# Mutating a nanobody against an iron-sulfur cluster biosynthesis protein

The target is an iron-sulfur cluster biosynthesis family protein from Bacillaceae, or possibly one domain of it. The binding site consists mostly of loops and neighboring strands.

Target sequence: MEFIITESAEEQLKKLNIVPLCLRIDIQPVGTCSAVVDIDLTLDERQHDDVIFEKNGLTILANSFARDYLGSKVKLDHVAAFRLTTPNETLAYGLSVKRK

Starting nanobody, 121 residues: QVQLVESGGGLVQAGGSLRLSCAASGFTSSNAYLRWYRQAPGKEREWVAAITYKDGSTYYADSVKGRFTISRDNAKNTVYLQMNSLKPEDTAVYYCNVQEVSDYLDAIDYWGQGTQVTVSA

Folding the sequences together gives this model.
Amino acid sequence: MEFIITESAEEQLKKLNIVPLCLRIDIQPVGTCSAVVDIDLTLDERQHDDVIFEKNGLTILANSFARDYLGSKVKLDHVAAFRLTTPNETLAYGLSVKRK
Amino acid sequence: QVQLVESGGGLVQAGGSLRLSCAASGFTSSNAYLRWYRQAPGKEREWVAAITYKDGSTYYADSVKGRFTISRDNAKNTVYLQMNSLKPEDTAVYYCNVQEVSDYLDAIDYWGQGTQVTVSA
């Protein structure tokens, strides 16, 4: 899996002044339909084998369900708010960092 | 009142080692990060290492991984930074820091006065 973070997204995360910063891409099925999901960015603790990106105090986490949903290449960007994109589509937009 | 007192700084030759200590008092939050920062002349203060109060998880800046080790003594509320394989670029004032992060993501920092580390070529 390839995870990309843009300079703009990195700058916005630095404004939190939380170092180290561990963020989970938290993807949960809605009701009984696994094709519809809720996606959030949450502060979380790393668990075994769920780190997908690590750079100088920034750690991005995604469990196996989330990695399967995200696919092979995902980008975290920030325009007006955080968003997650793939080459083919925008998976989530209007995201803010939340505590779980 | 939170107080942080650093010690262990000094002059050392390149390739040498130093151990910094930070005696921390007056805080009891389980959500605290115990951290080391450094600031070289003419540069911005930069994060070096952190250890969580709750479970002792350790984190390092990329520039110090494999050379520096952060640890703590739970009974003494003391944080240590073992610095090995020191380089002239590690020369800085080193600051102990405690950061508390609220449920609303508000961060409150407490800083020590700093201890000088000088690494000669």
């Amino acid at each position: 899996m390839e995870f990309i973070i843009t300079e703009s997204a990195e700058e916005q995360l630095k404004k939190l002044n939380i170092v180290p910063l561990c963020l989970r891409i938290d993807i949960q099925p809605v009701g009984t339909c696994s094709a519809v999901v809720d996606i959030d960015l949450t502060l979380d603790e790393r668990q075994h084998d769920d780190v997908i990106f690590e750079k100088n105090g920034l750690t991005i986490l995604a469990n196996s369900f989330a990695r399967d949903y995200l696919g092979s290449k995902v980008k975290l960007d920030h325009v007006a708010a955080f968003r997650l994109t793939t080459p083919n589509e925008t998976l989530a937009y209007g995201l803010s960092v939340k505590r779980k | 009142q939170v107080q942080l007192v650093e010690s262990g700084g000094g002059l050392v030759q390149a390739g040498g080692s130093l151990r910094l200590s930070c005696a921390a008092s007056g805080f009891t939050s389980s959500n605290a990060y115990l951290r080391w920062y450094r600031q070289a002349p003419g540069k911005e203060r930069e994060w070096v290492a952190a250890i969580t109060y709750k479970d002792g998880s350790t984190y390092y800046a990329d520039s110090v991984k494999g050379r520096f080790t952060i640890s703590r003594d739970n009974a003494k509320n003391t944080v240590y930074l073992q610095m090995n394989s020191l380089k002239p670029e590690d020369t800085a004032v080193y600051y102990c820091n405690v950061q508390e992060v609220s449920d609303y993501l508000d961060a409150i920092d407490y800083w020590g006065q700093g201890t000088q580390v000088t690494v000669s070529a």

On the target, the site includes a loop from N17 to P20, a polar stretch around E45 and R46, a loop at N56, and the nonpolar L43 and V97 near R99. Numbering is sequential along each chain and follows no antibody scheme. All structures and outcomes here are computed rather than measured, so real binding may differ.

Variant 1. The binder's CDR3 changes V to A at position 101 and L to F at position 105. V101 rests against target I18, and L105 against L43 and V97. Placed in the starting design, the pair shifts predicted binding unfavorably. No reliable pose emerges, so it is only a guess that alanine leaves a gap or phenylalanine crowds its neighbors.

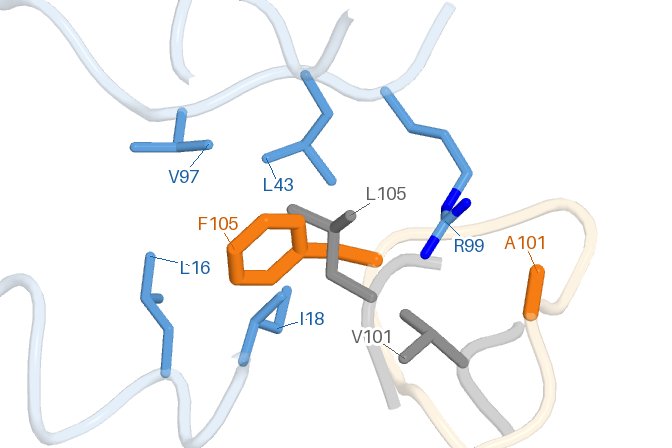
V101A and L105F, with old side chains gray, new ones orange, and target L16, I18, L43, V97 and R99 blue. Dashes in these pictures mark polar contacts in a single prediction; the description keeps to bonds found in a majority of the models.

Variant 2. The mutations are R to E at position 35 in CDR1 and Y to D at position 59 in CDR2. R35 hydrogen-bonds to the backbone of target V19, while Y59 lies against P20, C22 and R46. The predicted result is a setback. The binder's placement is uncertain, but two new carboxylates may be costly to bury near the nonpolar V19 and P20.

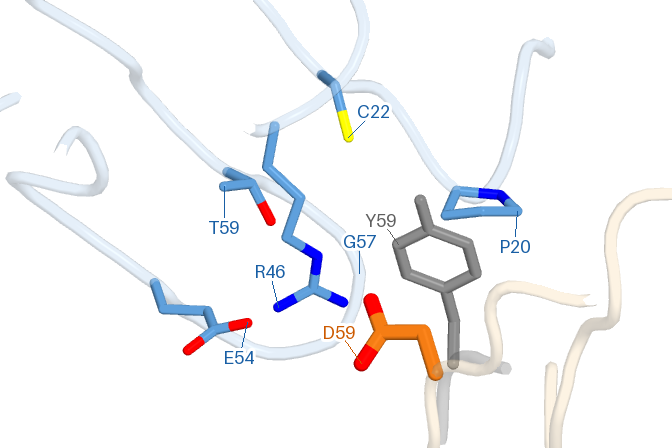
Y59D laid onto the earlier pose, near target P20, C22 and R46.

Variant 3. This variant has T to W at position 58 in CDR2 and S to E at position 102 in CDR3. The old residues only graze target R46 and R99, respectively. It is expected to lose affinity. There is no dependable pose, and such faint original contacts do not explain the loss.

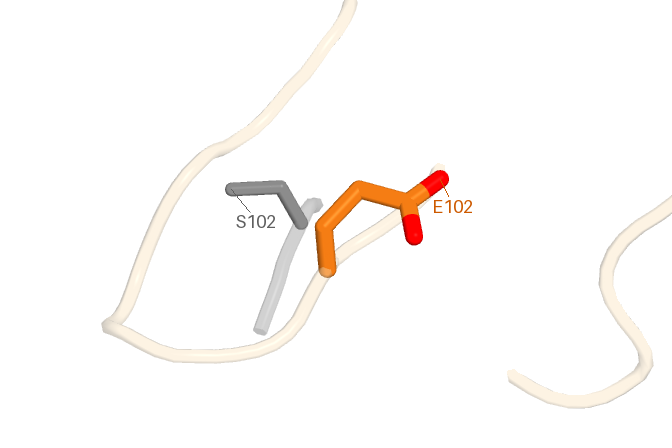
S102E, with no target residue close enough to draw.

Variant 4. The binder takes Y to M at position 33 in CDR1 and D to L at position 55 in CDR2. Y33 touches target P20, and D55 sits near target E45. In the model, the result is superior to the starting design, and both mutations carry forward. M33 still meets P20, L55 lies against E45, and binder T52 and S57 gain hydrogen bonds to E45. Removing repulsion between two acids may let CDR2 settle, though neither mutation is tested alone.

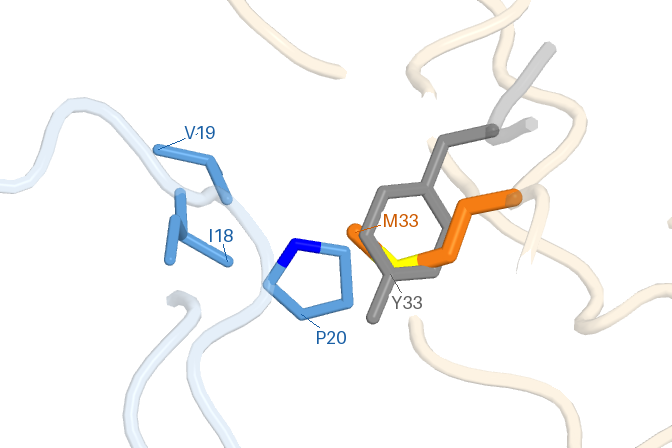
Y33M beside target I18, V19 and P20.

Variant 5. Next come T to S at position 52 in CDR2 and V to I at position 101. T52 touches and hydrogen-bonds to target E45, and V101 contacts I18. Placed in the best design so far, they leave predicted binding about where it was and are not kept. S52 retains the hydrogen bond, I101 still meets I18, and the binder backbone at 101 and 102 bonds to target R99. Both mutations probably preserve the chemistry that matters.

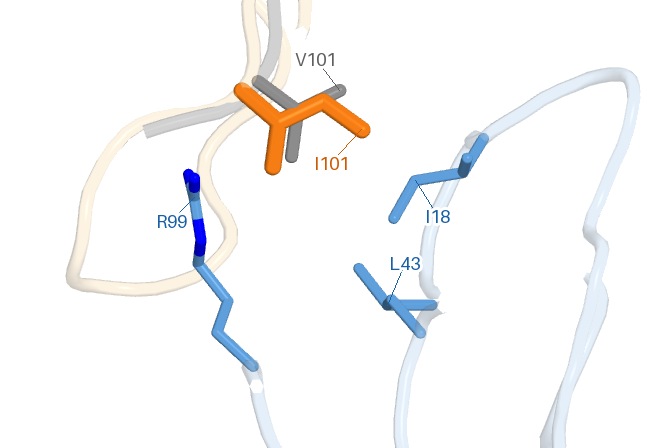
V101I with target I18, L43 and R99.

Variant 6. Here M to V at position 33 accompanies L to W at position 105. M33 covers target P20, while L105 sits on L43 and V97. The prediction is a large setback. No trustworthy pose results; valine may be too short for its contact, or tryptophan too bulky for its patch.

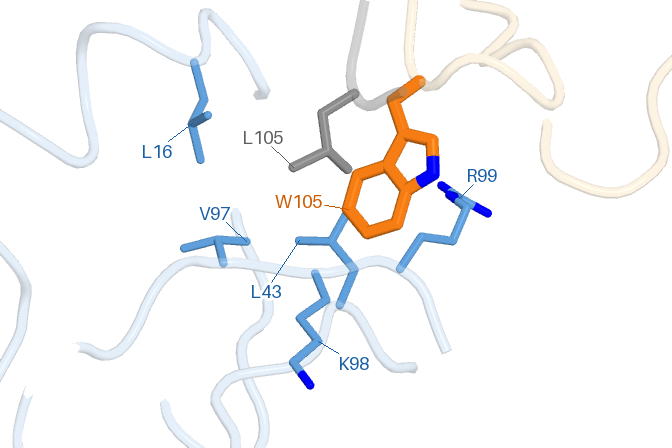
L105W laid onto the earlier pose, near target L43, V97 and R99.

Variant 7. The mutations are M to Y at position 33, which touches target P20, and Q to N at position 99 in CDR3, which hydrogen-bonds to the backbone of target N17. The variant is predicted to lose affinity. Y33 still meets P20, but N99 holds no stable contact. Asparagine has the same amide on a chain one carbon shorter, so it plausibly falls short, although the restored tyrosine may also contribute.

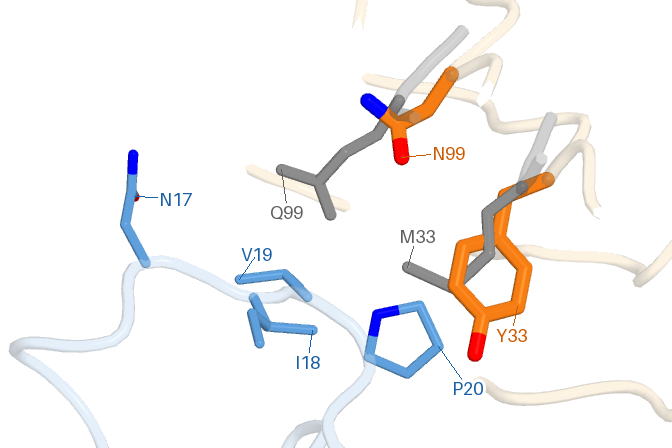
M33Y and Q99N along target N17, I18, V19 and P20.

Variant 8. This variant combines N to F at position 31 in CDR1 with L to N at position 55. N31 brushes target R99, and L55 rests on E45. Its modelled binding is on par with the best design so far, which stays unchanged. F31 reaches target L43 and R99, N55 stays against E45, and binder T58 and S102 add backbone hydrogen bonds to R46 and R99. The extra contacts bring no clear benefit, and position 55 apparently accepts a neutral polar residue.

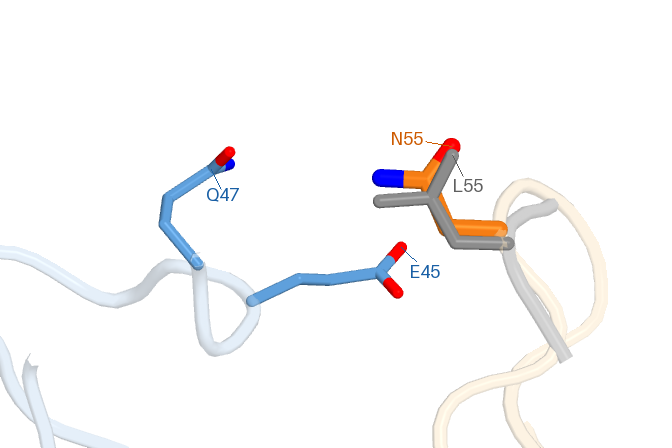
L55N beside target E45 and Q47.

Variant 9. The binder changes Y to I at position 59 and S to D at position 102. Y59 spans target P20, C22 and R46, while S102 scarcely reaches R99. In the best design so far, the pair shifts predicted binding sharply for the worse. The pose is unresolved; a branched side chain may be unable to replace the broad ring, but the added acid could also matter.

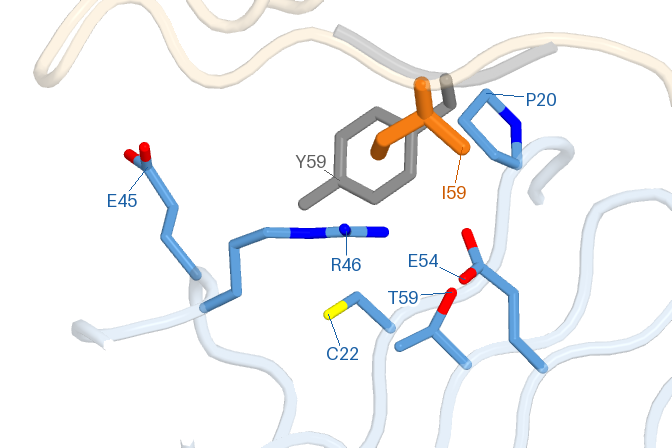
Y59I near target P20, C22, E45 and R46.

Variant 10. Here T to N at position 58 joins Y to L at position 59. T58 lightly touches target R46, and Y59 covers P20, C22 and R46. The computed outcome is a setback. N58 makes no lasting contact and L59 keeps only P20, although the backbone of binder L55 gains a bond to target E45. Losing the ring's coverage is a likely cost.

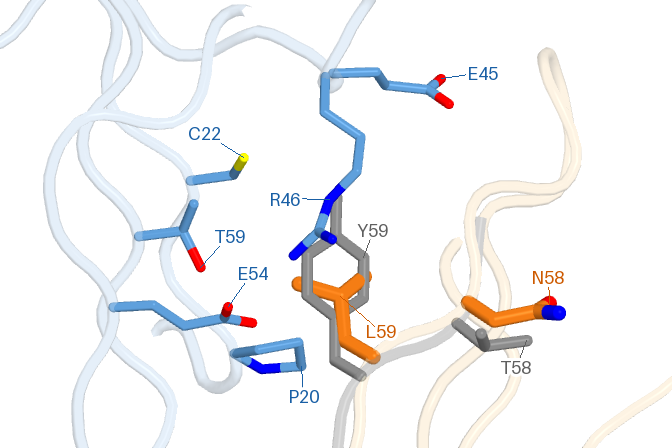
T58N and Y59L with target P20, C22, E45 and R46.

Variant 11. The mutations are R to S at position 35 and T to S at position 52. R35 hydrogen-bonds to the backbone of target V19, and T52 to E45. The variant is predicted to gain a great deal of affinity and becomes the best design so far. S35 only skims V19 and P20, and S52 keeps its bond. Binder Q99 now bonds to the V19 backbone, framework W47 reaches target N56, and the S102 backbone bonds to target R99. Removing a long, charged arginine may let the surfaces fit more closely. That reading agrees with the neutral result of variant 5, which also has S52, but neither mutation is isolated.

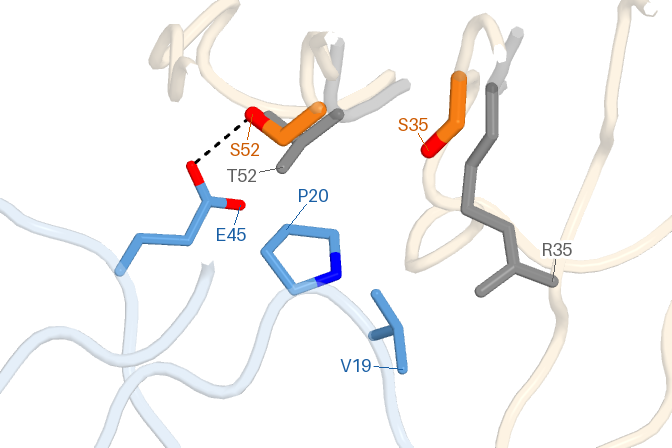
R35S and T52S with target V19, P20 and E45.

Variant 12. This variant has G to K at position 56 in CDR2 and L to R at position 105. G56 grazes target E45, and L105 now contacts L43, V97 and R99. Its predicted binding is far inferior to that of the best design so far. No convincing pose is found. Arginine may suit a nonpolar patch beside another arginine poorly, and losing glycine may strain CDR2.

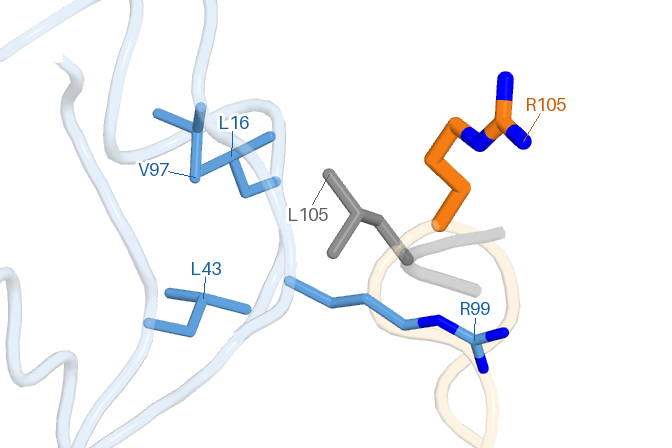
L105R near target L16, L43, V97 and R99.

Variant 13. CDR3 changes L to H at position 105 and A to K at position 107. L105 lies on target L43, V97 and R99, while A107 brushes L16, N17 and I18. Together they shift computed binding very unfavorably. H105 keeps only R99. K107 bonds to the L16 backbone and presses on N17 and I18, but binder Q99 loses both its hydrogen bonds. The new contacts apparently cannot repay the lost packing and bonds.

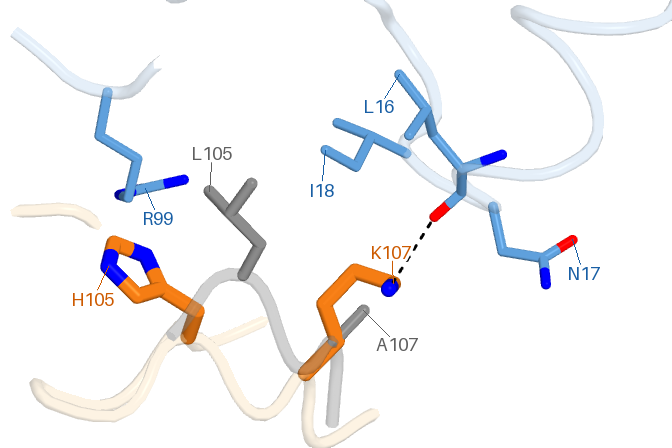
L105H and A107K, with the old binder laid onto the new pose, near target L16, N17, I18 and R99.

Variant 14. Next are L to F at position 55 and D to E at position 103 in CDR3. L55 lies against target E45, and D103 hardly touches R99. The change is predicted to be neutral and is not kept. Both new residues repeat the old contacts, suggesting that there is room for larger side chains here.

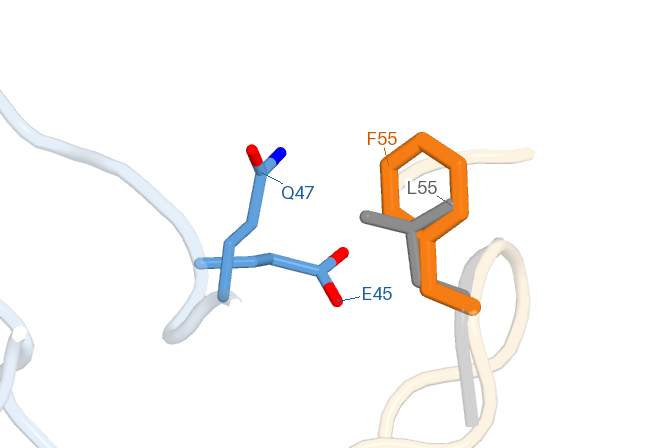
L55F beside target E45 and Q47.

Variant 15. The binder takes S to D at position 57 in CDR2 and S to Y at position 102. S57 hydrogen-bonds to target E45 and touches R46, while the S102 backbone bonds to R99. The variant is expected to lose much affinity. D57 and Y102 merely graze the two arginines, binder S52 loses its bond to E45, and Y59 leaves target C22. An acid beside E45 plausibly pushes CDR2 away, though Y102 may share the blame.

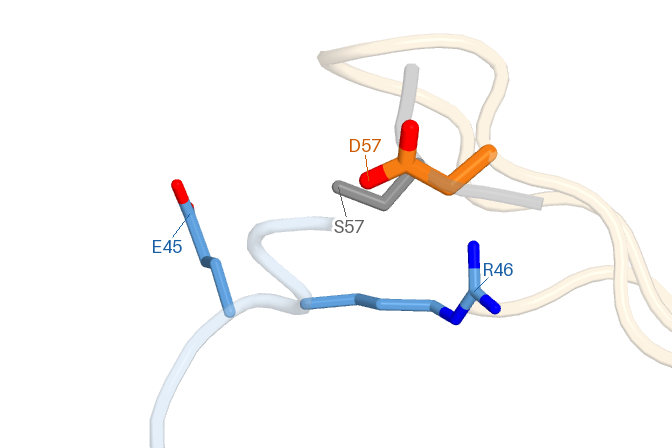
S57D with target E45 and R46.

Variant 16. The mutations are M to I at position 33 and Y to W at position 59. Both old residues touch target P20, and Y59 also covers C22 and R46 and bonds to the R46 backbone. Modelled binding is inferior to that of the best design so far. I33 keeps P20, and W59 keeps P20 and C22 but loses R46. This suggests that being aromatic is not enough to replace tyrosine.

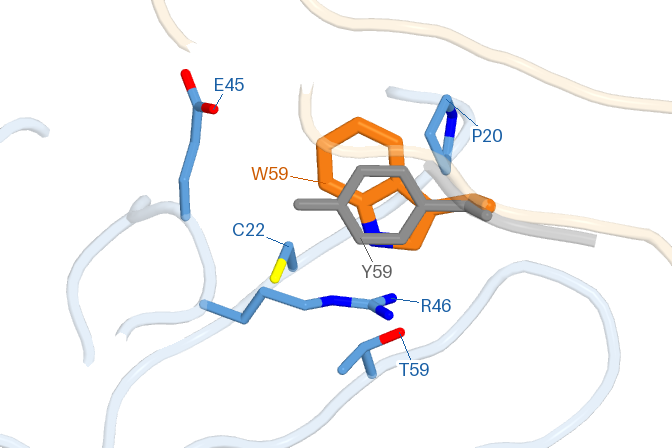
Y59W near target P20, C22, E45 and R46.

Variant 17. Here L to A at position 55 accompanies Y to R at position 59. L55 contacts target E45, and Y59 bridges P20, C22 and R46. Placed in the best design so far, they weaken predicted binding greatly. No reliable pose is available to explain it. Since position 55 tolerates other neutral residues, losing tyrosine is the likelier cause, though this is unproven.

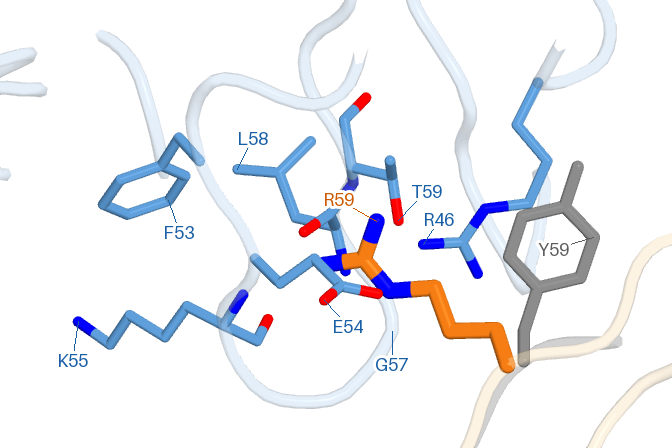
Y59R laid onto the earlier pose, near target R46, E54, G57 and T59.

Variant 18. This variant has L to I at position 55, which rests on target E45, and D to N at position 103, which skims target R99. It is predicted to keep about the same affinity and is not retained. The new residues make similar contacts, while binder S102 loses its backbone bond to R99, so that bond seems dispensable.

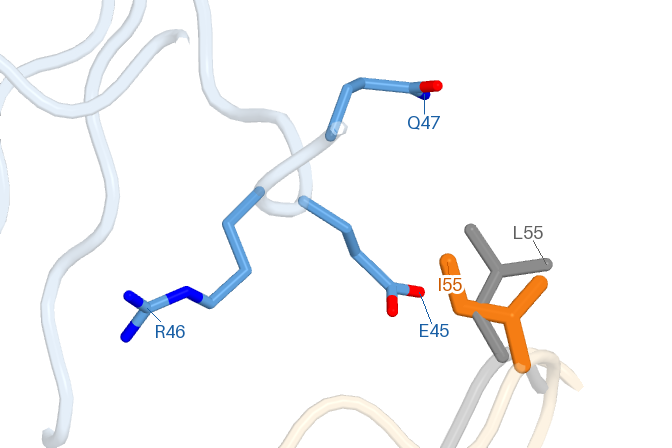
L55I beside target E45, R46 and Q47.

The best design overall is variant 11, predicted to bind far better than the start, with moderate confidence in its interface. It carries Y to M at position 33, R to S at 35, T to S at 52 and D to L at 55.

Final sequence: QVQLVESGGGLVQAGGSLRLSCAASGFTSSNAMLSWYRQAPGKEREWVAAISYKLGSTYYADSVKGRFTISRDNAKNTVYLQMNSLKPEDTAVYYCNVQEVSDYLDAIDYWGQGTQVTVSA

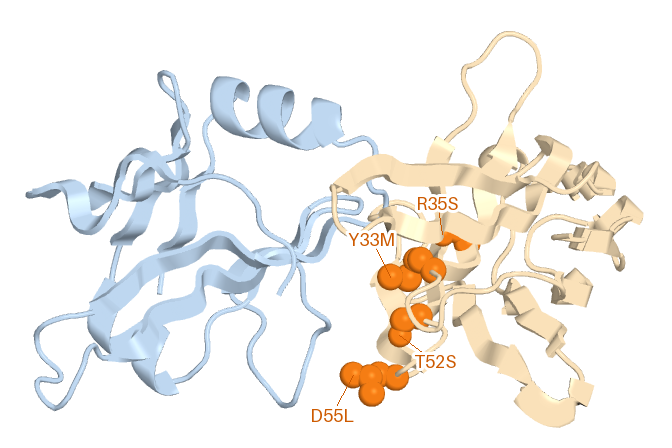
The final complex, with the target pale blue, the binder pale orange, and side chains that differ from the start as orange spheres.

The predictions favor a binder that surrounds target P20 with M33, W47, A50 and Y59, and places leucine at 105 against target L43 and V97. Every variant replacing Y59 or L105 fares worse, although each carries a second mutation. They also favor small hydroxyl side chains at 52 and 57 to bond with target E45, an uncharged residue at 55, and a small residue at 35 alongside a glutamine at 99 that reaches the backbone of target N17 and V19. Framework D62 and K65 contact target N56 and E54, but their importance is untested. The changes to avoid appear to be acids near target E45, a shorter side chain at binder position 99, and rings or charge at 105.